Side-chain replacements in a minibinder against a DUF6438 domain-containing protein

The surface that the binder comes to cover is formed by two helical stretches and neighbouring loops of the target, a DUF6438 domain-containing protein from Clostridiaceae. The binder is a helical miniprotein of 84 residues. All structures and changes in binding described here are computed predictions, with no laboratory measurement behind them.

Target sequence: MSGLIEKADIREITLERTMSYGRFPVYKIIFRNDGTAIYEGKDNVEKIGRYIGEIDKNDFNWLVELINKLNFLDLDDNYSLNESESASVITTVEYDGKRKRVANHAEAGPMELWTIEKVIDGIIFDIYWENEDEVGAE

Starting binder sequence: QESLKEEFKKLKAAFAVMYNFAKRRFKDNKELIKEFNELLEEFKEVVEEYEDSDDFSPKDIKKLLQLYRFFRGLLEFAESRARR

Structure prediction before any mutation:
Amino acid sequence: MSGLIEKADIREITLERTMSYGRFPVYKIIFRNDGTAIYEGKDNVEKIGRYIGEIDKNDFNWLVELINKLNFLDLDDNYSLNESESASVITTVEYDGKRKRVANHAEAGPMELWTIEKVIDGIIFDIYWENEDEVGAE
Amino acid sequence: QESLKEEFKKLKAAFAVMYNFAKRRFKDNKELIKEFNELLEEFKEVVEEYEDSDDFSPKDIKKLLQLYRFFRGLLEFAESRARR
Repeated sequence: MSGLIEKADIREITLERTMSYGRFPVYKIIFRNDGTAIYEGKDNVEKIGRYIGEIDKNDFNWLVELINKLNFLDLDDNYSLNESESASVITTVEYDGKRKRVANHAEAGPMELWTIEKVIDGIIFDIYWENEDEVGAE
Repeated sequence: QESLKEEFKKLKAAFAVMYNFAKRRFKDNKELIKEFNELLEEFKEVVEEYEDSDDFSPKDIKKLLQLYRFFRGLLEFAESRARR
């Protein structure tokens, strides 16, 4: 009965880990509600280059449920520390013709943001990735 | 209070997510899984005290947050070693 108040219609979730000091991973991941997953590894990752995969519908729906349960859409747009120049993680959710983008610099964001970032990483780990360069290079 | 109940719900969800992530990532490392399981058991003990009484204080939330931060630290340490 109460399902009418629950979820934004989320079409796409993107996470990007950007360049930083040291040896932190640098990559971008896109998950879409049609099952598309696109990964681009840039630095300090095992997979360099562009990869295409499929996100299981249950995993996508689970991530959507978590985003709603942890109130991601109500977070601030930017979290940063004055003197920390560590990695930045940018998480973007496209829903209902709108876009929510949260930048998390130097892990300054709250626990719910860090948790969502970790779930995305877990899903990346479970996807079978096909190297686009191998296909395209031929 | 309502505010404390909402914070408790978010902590339970966040911890469950971290635990499931850690198990999936390090499933072949029995020693790390044991450590993650021990932290989960400590977390559950605090949660069960709440569920038995349905009465949270700021101290209970603080204890759960400390366990969450401890788990996060262990996970980040394990991830750092895995990349090397």

Each step makes replacements in the baseline, the best binder design so far. Residues belong to the binder unless identified as the target's.

1. R72→E and E79→Y alter helix 3, where neither original residue has assignable contacts because the starting design cannot be placed reliably on the target. Predicted binding deteriorates versus the baseline. The variant also lacks a dependable pose, so contacts cannot explain the decline.

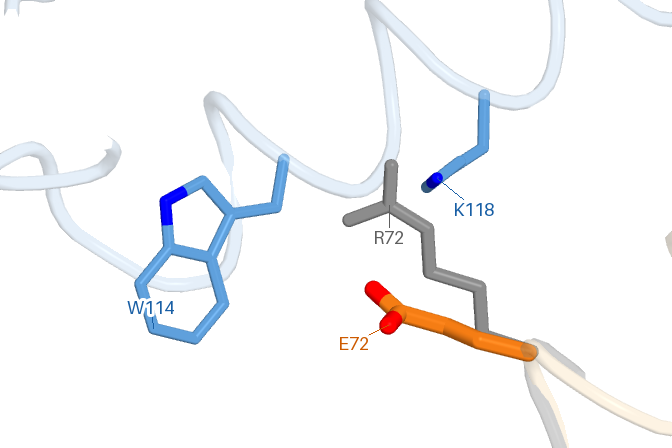
R72→E near target W114 and K118, with the old binder laid onto the new pose, the old side chain gray, the new one orange and target residues blue. In every panel, a dashed line is a polar contact in that particular model; the discussion ignores those that don't recur across predictions.

2. L65→F and E79→T again change helix 3 residues with no known partners. Benchmarked against the baseline, the variant ranks lower for predicted binding. Its placement remains uncertain, and the added ring cannot be judged apart from the lost charge.

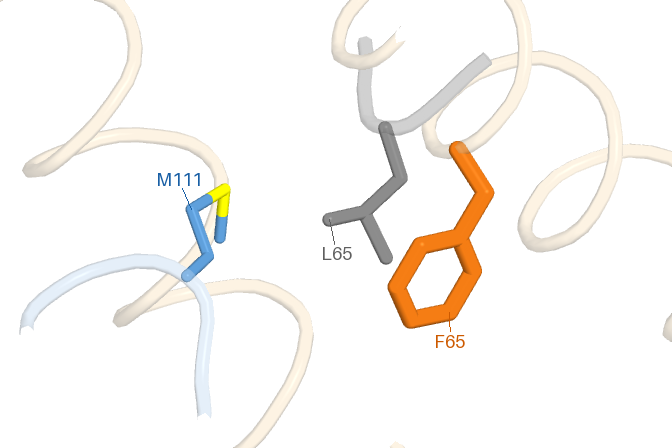
L65→F beside target M111.

3. E6→Q and R25→W remove charges from helix 1, where contacts are likewise undefined. In the computed comparison, the advantage goes to the baseline. No trustworthy binding geometry emerges to suggest why.

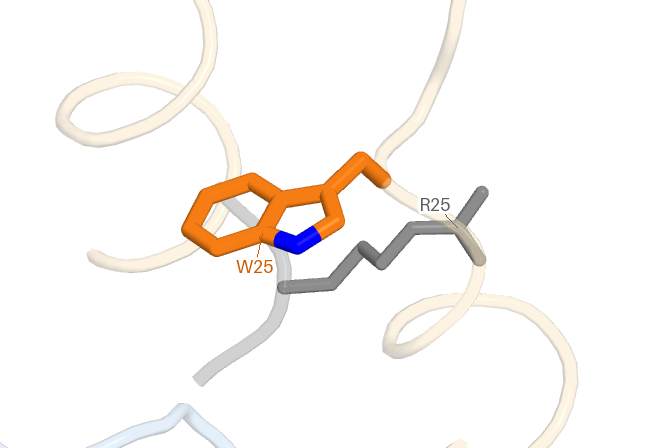
R25→W, with the old binder laid onto the new pose and no target residue near enough to draw.

4. R25→L and E79→D exchange a basic side chain for a nonpolar one and shorten an acidic one, both without established partners. Modelled binding weakens relative to the baseline. The pose is still unresolved, and the starting design stays in place.

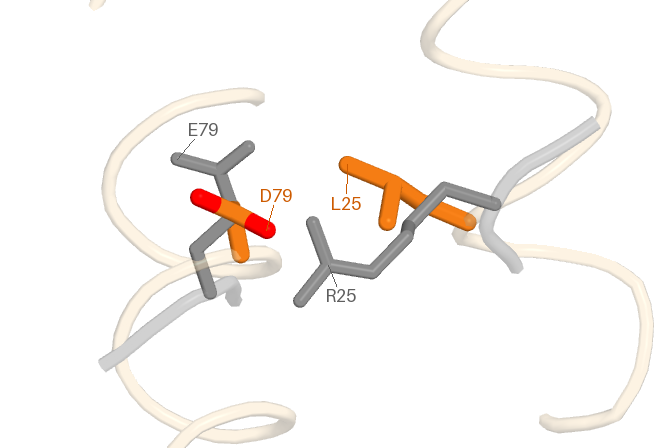
R25→L and E79→D, with the old binder laid onto the new pose and no target residue within drawing range.

5. A14→V enlarges a small residue on helix 1, while R72→K keeps a positive charge on helix 3; neither original has defined contacts. Set against the baseline, the variant ranks higher for predicted binding, and both replacements are carried forward. A credible pose now appears: V14 rests against target M111 and T115, while K72 forms a salt bridge with target E107 and lies along target W114. Added nonpolar bulk and a well-placed charge may both help seat the helices, though their contributions cannot be separated.

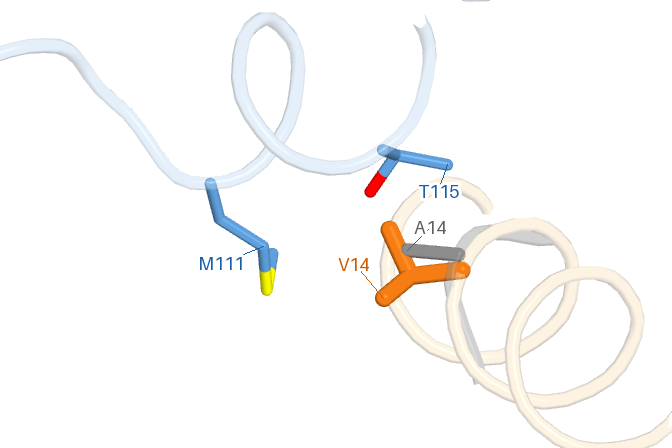
A14→V with target M111 and T115.

6. A13→L replaces an alanine touching target K69, and P58→E a helix 3 proline with no persistent target contact. The predicted advantage lies with the variant, which becomes the baseline. L13 reaches target L66 and L70 as well as K69, E58 stays clear of the target, and R24 loses a salt bridge to target D59. Fuller coverage of the target's leucines is a plausible cause, although removing a proline could also benefit the helix.

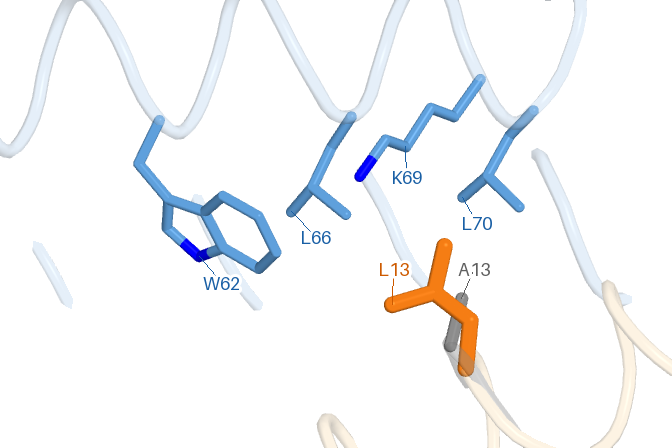
A13→L among target W62, L66, K69 and L70.

7. K12→L and R69→Y replace basic residues that make no lasting contact with the target. Computed binding falls below that of the baseline. The new residues find no partners either, so the contacts leave this loss unexplained.

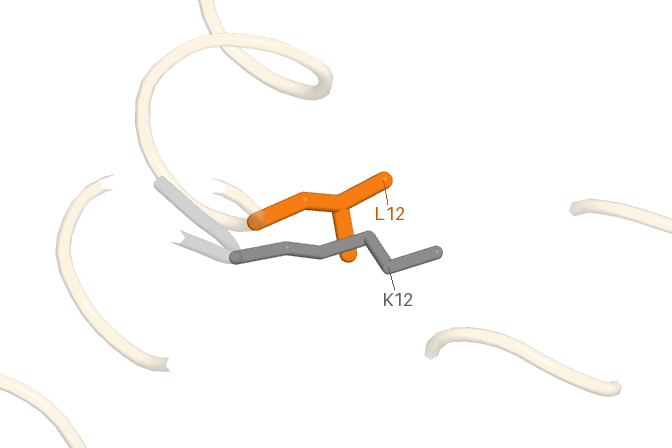
K12→L, with no target residue close enough to show.

8. R24→S removes an arginine paired with target D126, and R83→H one resting on target P25. Compared with the baseline, the variant ranks about equally for predicted binding and is not adopted. Both contacts disappear, suggesting that they contribute little, as is common for interactions exposed to water.

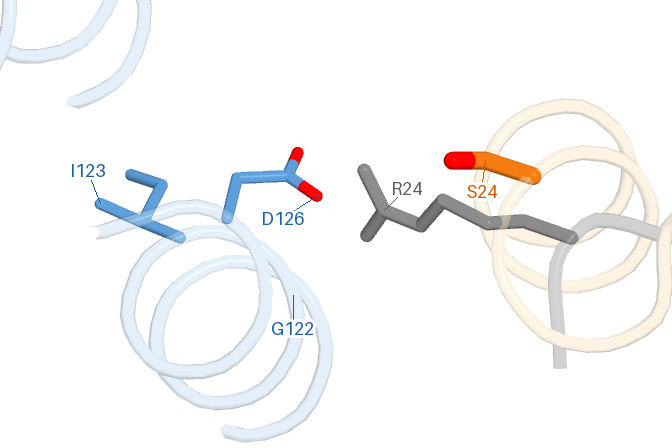
R24→S with target G122, I123 and D126.

9. Q1→S changes a terminal residue with no steady partner, and Y68→Q removes a ring lying against target M111. The modelled comparison favors the baseline. S1 remains unengaged and Q68 only grazes target M111. L11 and V14 lose that methionine and L75 loses target W114, although K72 and E76, respectively, pick them up. The tyrosine may therefore support the surrounding nonpolar cluster.

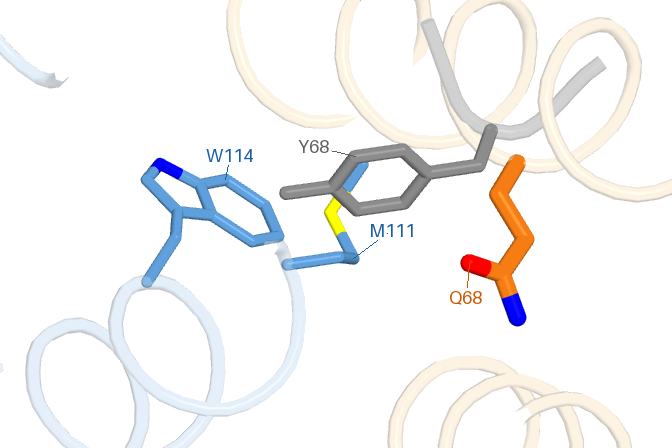
Y68→Q beside target M111 and W114.

10. L13→F changes the leucine on target L66, K69 and L70, and Y68→I the tyrosine on target M111. Binding is predicted to deteriorate from the baseline. Both new residues keep those partners, but V14 parts from target T115. Shape probably matters here in addition to hydrophobicity, though either replacement could be responsible.

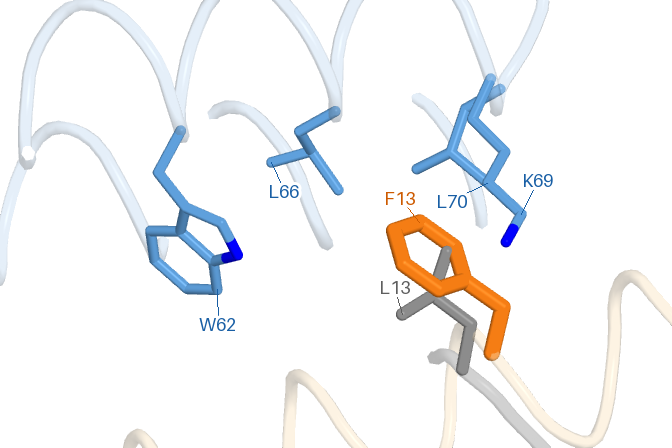
L13→F among target W62, L66, K69 and L70.

11. L65→F enlarges a residue that just brushes target M111. E76→Q neutralizes a glutamate that hydrogen-bonds to target W114 but lies near the similarly charged target E107. The variant ranks about level with the baseline for predicted binding and is set aside. F65 settles against target M111, and Q76 hydrogen-bonds to target E107 instead of W114. These apparent gains may be minor, or offset by the lost bond.

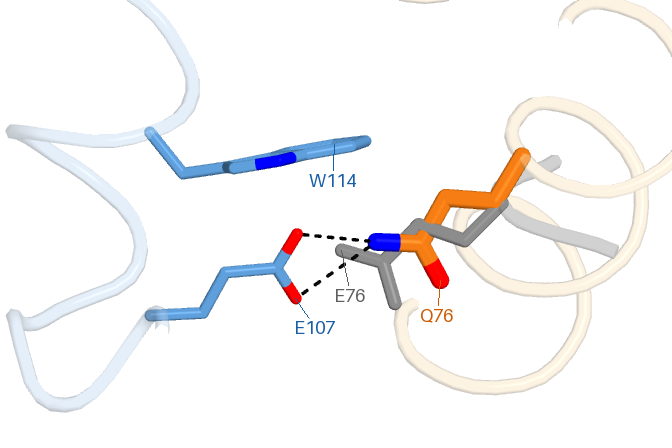
E76→Q with target E107 and W114.

12. R25→Y replaces an arginine leaning on target F125, and Y68→W enlarges the ring on target M111. The prediction is essentially a tie, so the baseline stands. Both contacts persist, and W68 also reaches target W114; V14 gains target L70, and M18 gains target T115 and K118. Position 68 seems to tolerate another aromatic residue, but additional contacts need not mean a better fit.

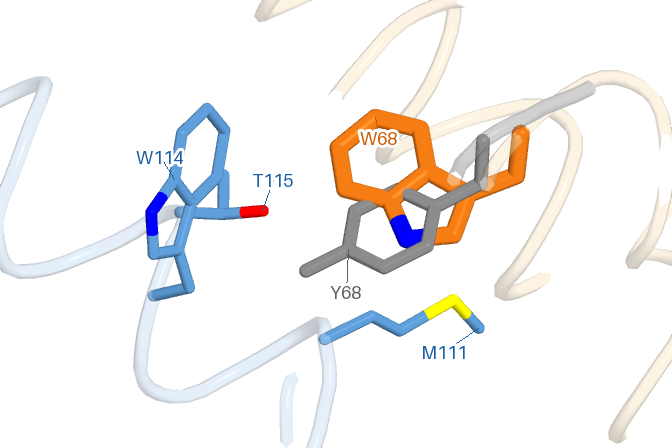
Y68→W with target M111, W114 and T115.

13. L13→Q changes the leucine covering target L66, K69 and L70, and F21→H the phenylalanine spanning target K118, G122 and F125. Expected binding declines versus the baseline. Q13 merely skims target K69 and L70, while H21 hydrogen-bonds to the backbone of target K118 and contacts that residue and target D121. Elsewhere, E76 comes to rest on target W114, and R83 approaches the like charge of target K118. Lost nonpolar packing at either replaced position probably outweighs the new hydrogen bond.

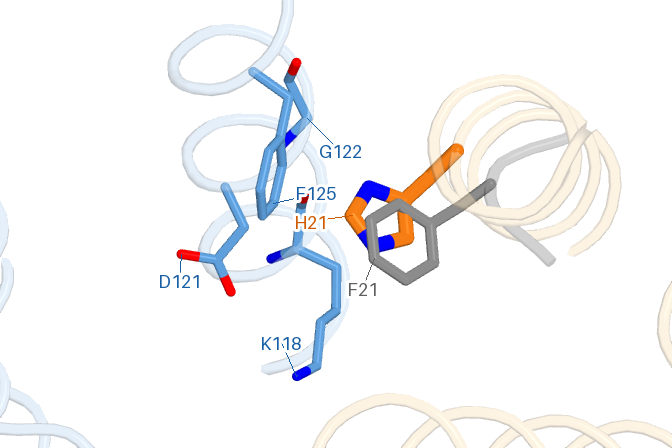
F21→H with target K118, D121, G122 and F125.

14. M18→L on helix 1 and L75→I on helix 3 reshape residues that both touch target W114. Benchmarked against the baseline, the variant ranks far higher for predicted binding, and both replacements are kept. L18 contacts target T115 and K118 in addition to W114, which I75 still touches. E76 trades its hydrogen bond to that tryptophan for packing, and E79 nears the like-charged target D121. Leucine, branched and less flexible than methionine, may fit more snugly. However, M18 reaches the same partners in step 12 without a net gain, so these contacts alone do not explain the result, and I75 may share the credit.

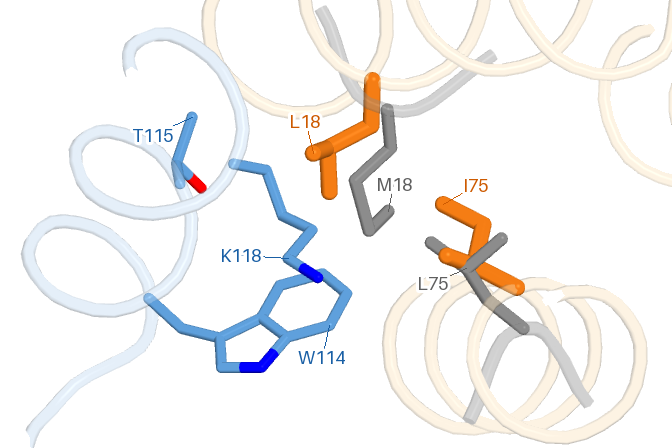
M18→L and L75→I with target W114, T115 and K118.

15. K9→E reverses a charge on helix 1 and S80→A removes a hydroxyl from helix 3, neither at a site of sustained target contact. Neither design has a clear predicted advantage, and the baseline is retained. The new residues also stay off the target, which probably accounts for their tolerance.

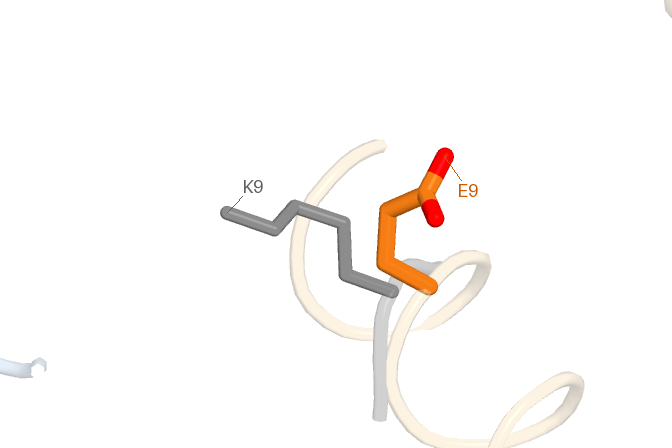
K9→E, with no target residue near enough to appear.

16. F21→W enlarges the ring now on target K118 and G122, and Y68→Q removes the one on target M111. Modelled binding worsens relative to the baseline. W21 keeps target K118 and hydrogen-bonds to its backbone, but leaves target G122. Q68 and K72 touch target M111, yet L11 and V14 lose it, and V14 shifts from target T115 to E112. The resemblance to step 9 suggests that Q68 disturbs this cluster, though tryptophan may also fit poorly at position 21.

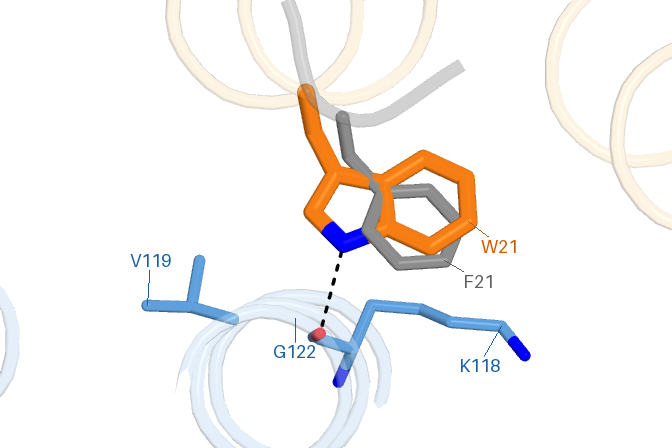
F21→W with target K118, V119 and G122.

The best design overall is that of step 14, which carries A13→L, A14→V, M18→L, P58→E, R72→K and L75→I. It ranks far above the starting design for predicted binding, and its interface is modelled with confidence.

Final binder sequence: QESLKEEFKKLKLVFAVLYNFAKRRFKDNKELIKEFNELLEEFKEVVEEYEDSDDFSEKDIKKLLQLYRFFKGLIEFAESRARR

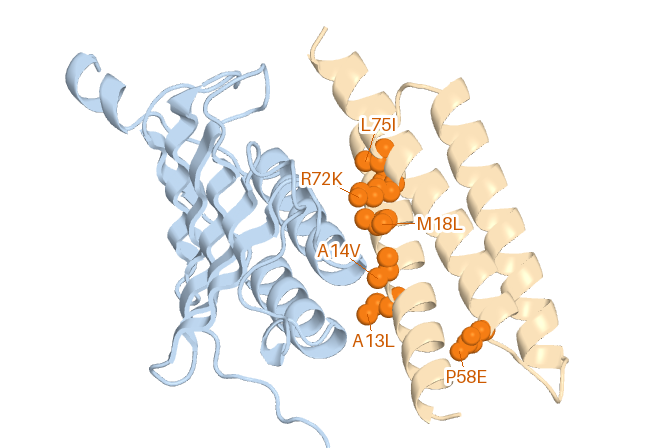
The whole final complex, with the target pale blue, the binder pale orange and side chains that differ from the start as orange spheres.

For this target, the predictions favor medium-sized aliphatic side chains along binder helix 1: L13 on target L66, K69 and L70; V14 on target M111 and T115; V17 on target W62, L66 and T115; and L18 on target W114, T115 and K118. F21 extends this face over target G122, where the absence of a side chain presumably leaves room for a ring. L11 and an aromatic residue at position 68 cover target M111, while I75 meets target W114. Complementary charges accompany this core, with K10, K72 and E79 pairing with target E112, E107 and K118, respectively; the bridge from R24 to target D126 appears dispensable.

Because the replacements come in pairs, individual preferences remain inferences. With that reservation, the predictions argue against glutamine or phenylalanine at position 13, histidine or tryptophan at 21, and glutamine or isoleucine at 68. They favor a close nonpolar fit around target M111, W114 and T115, and give no support to trading that packing for hydrogen bonds.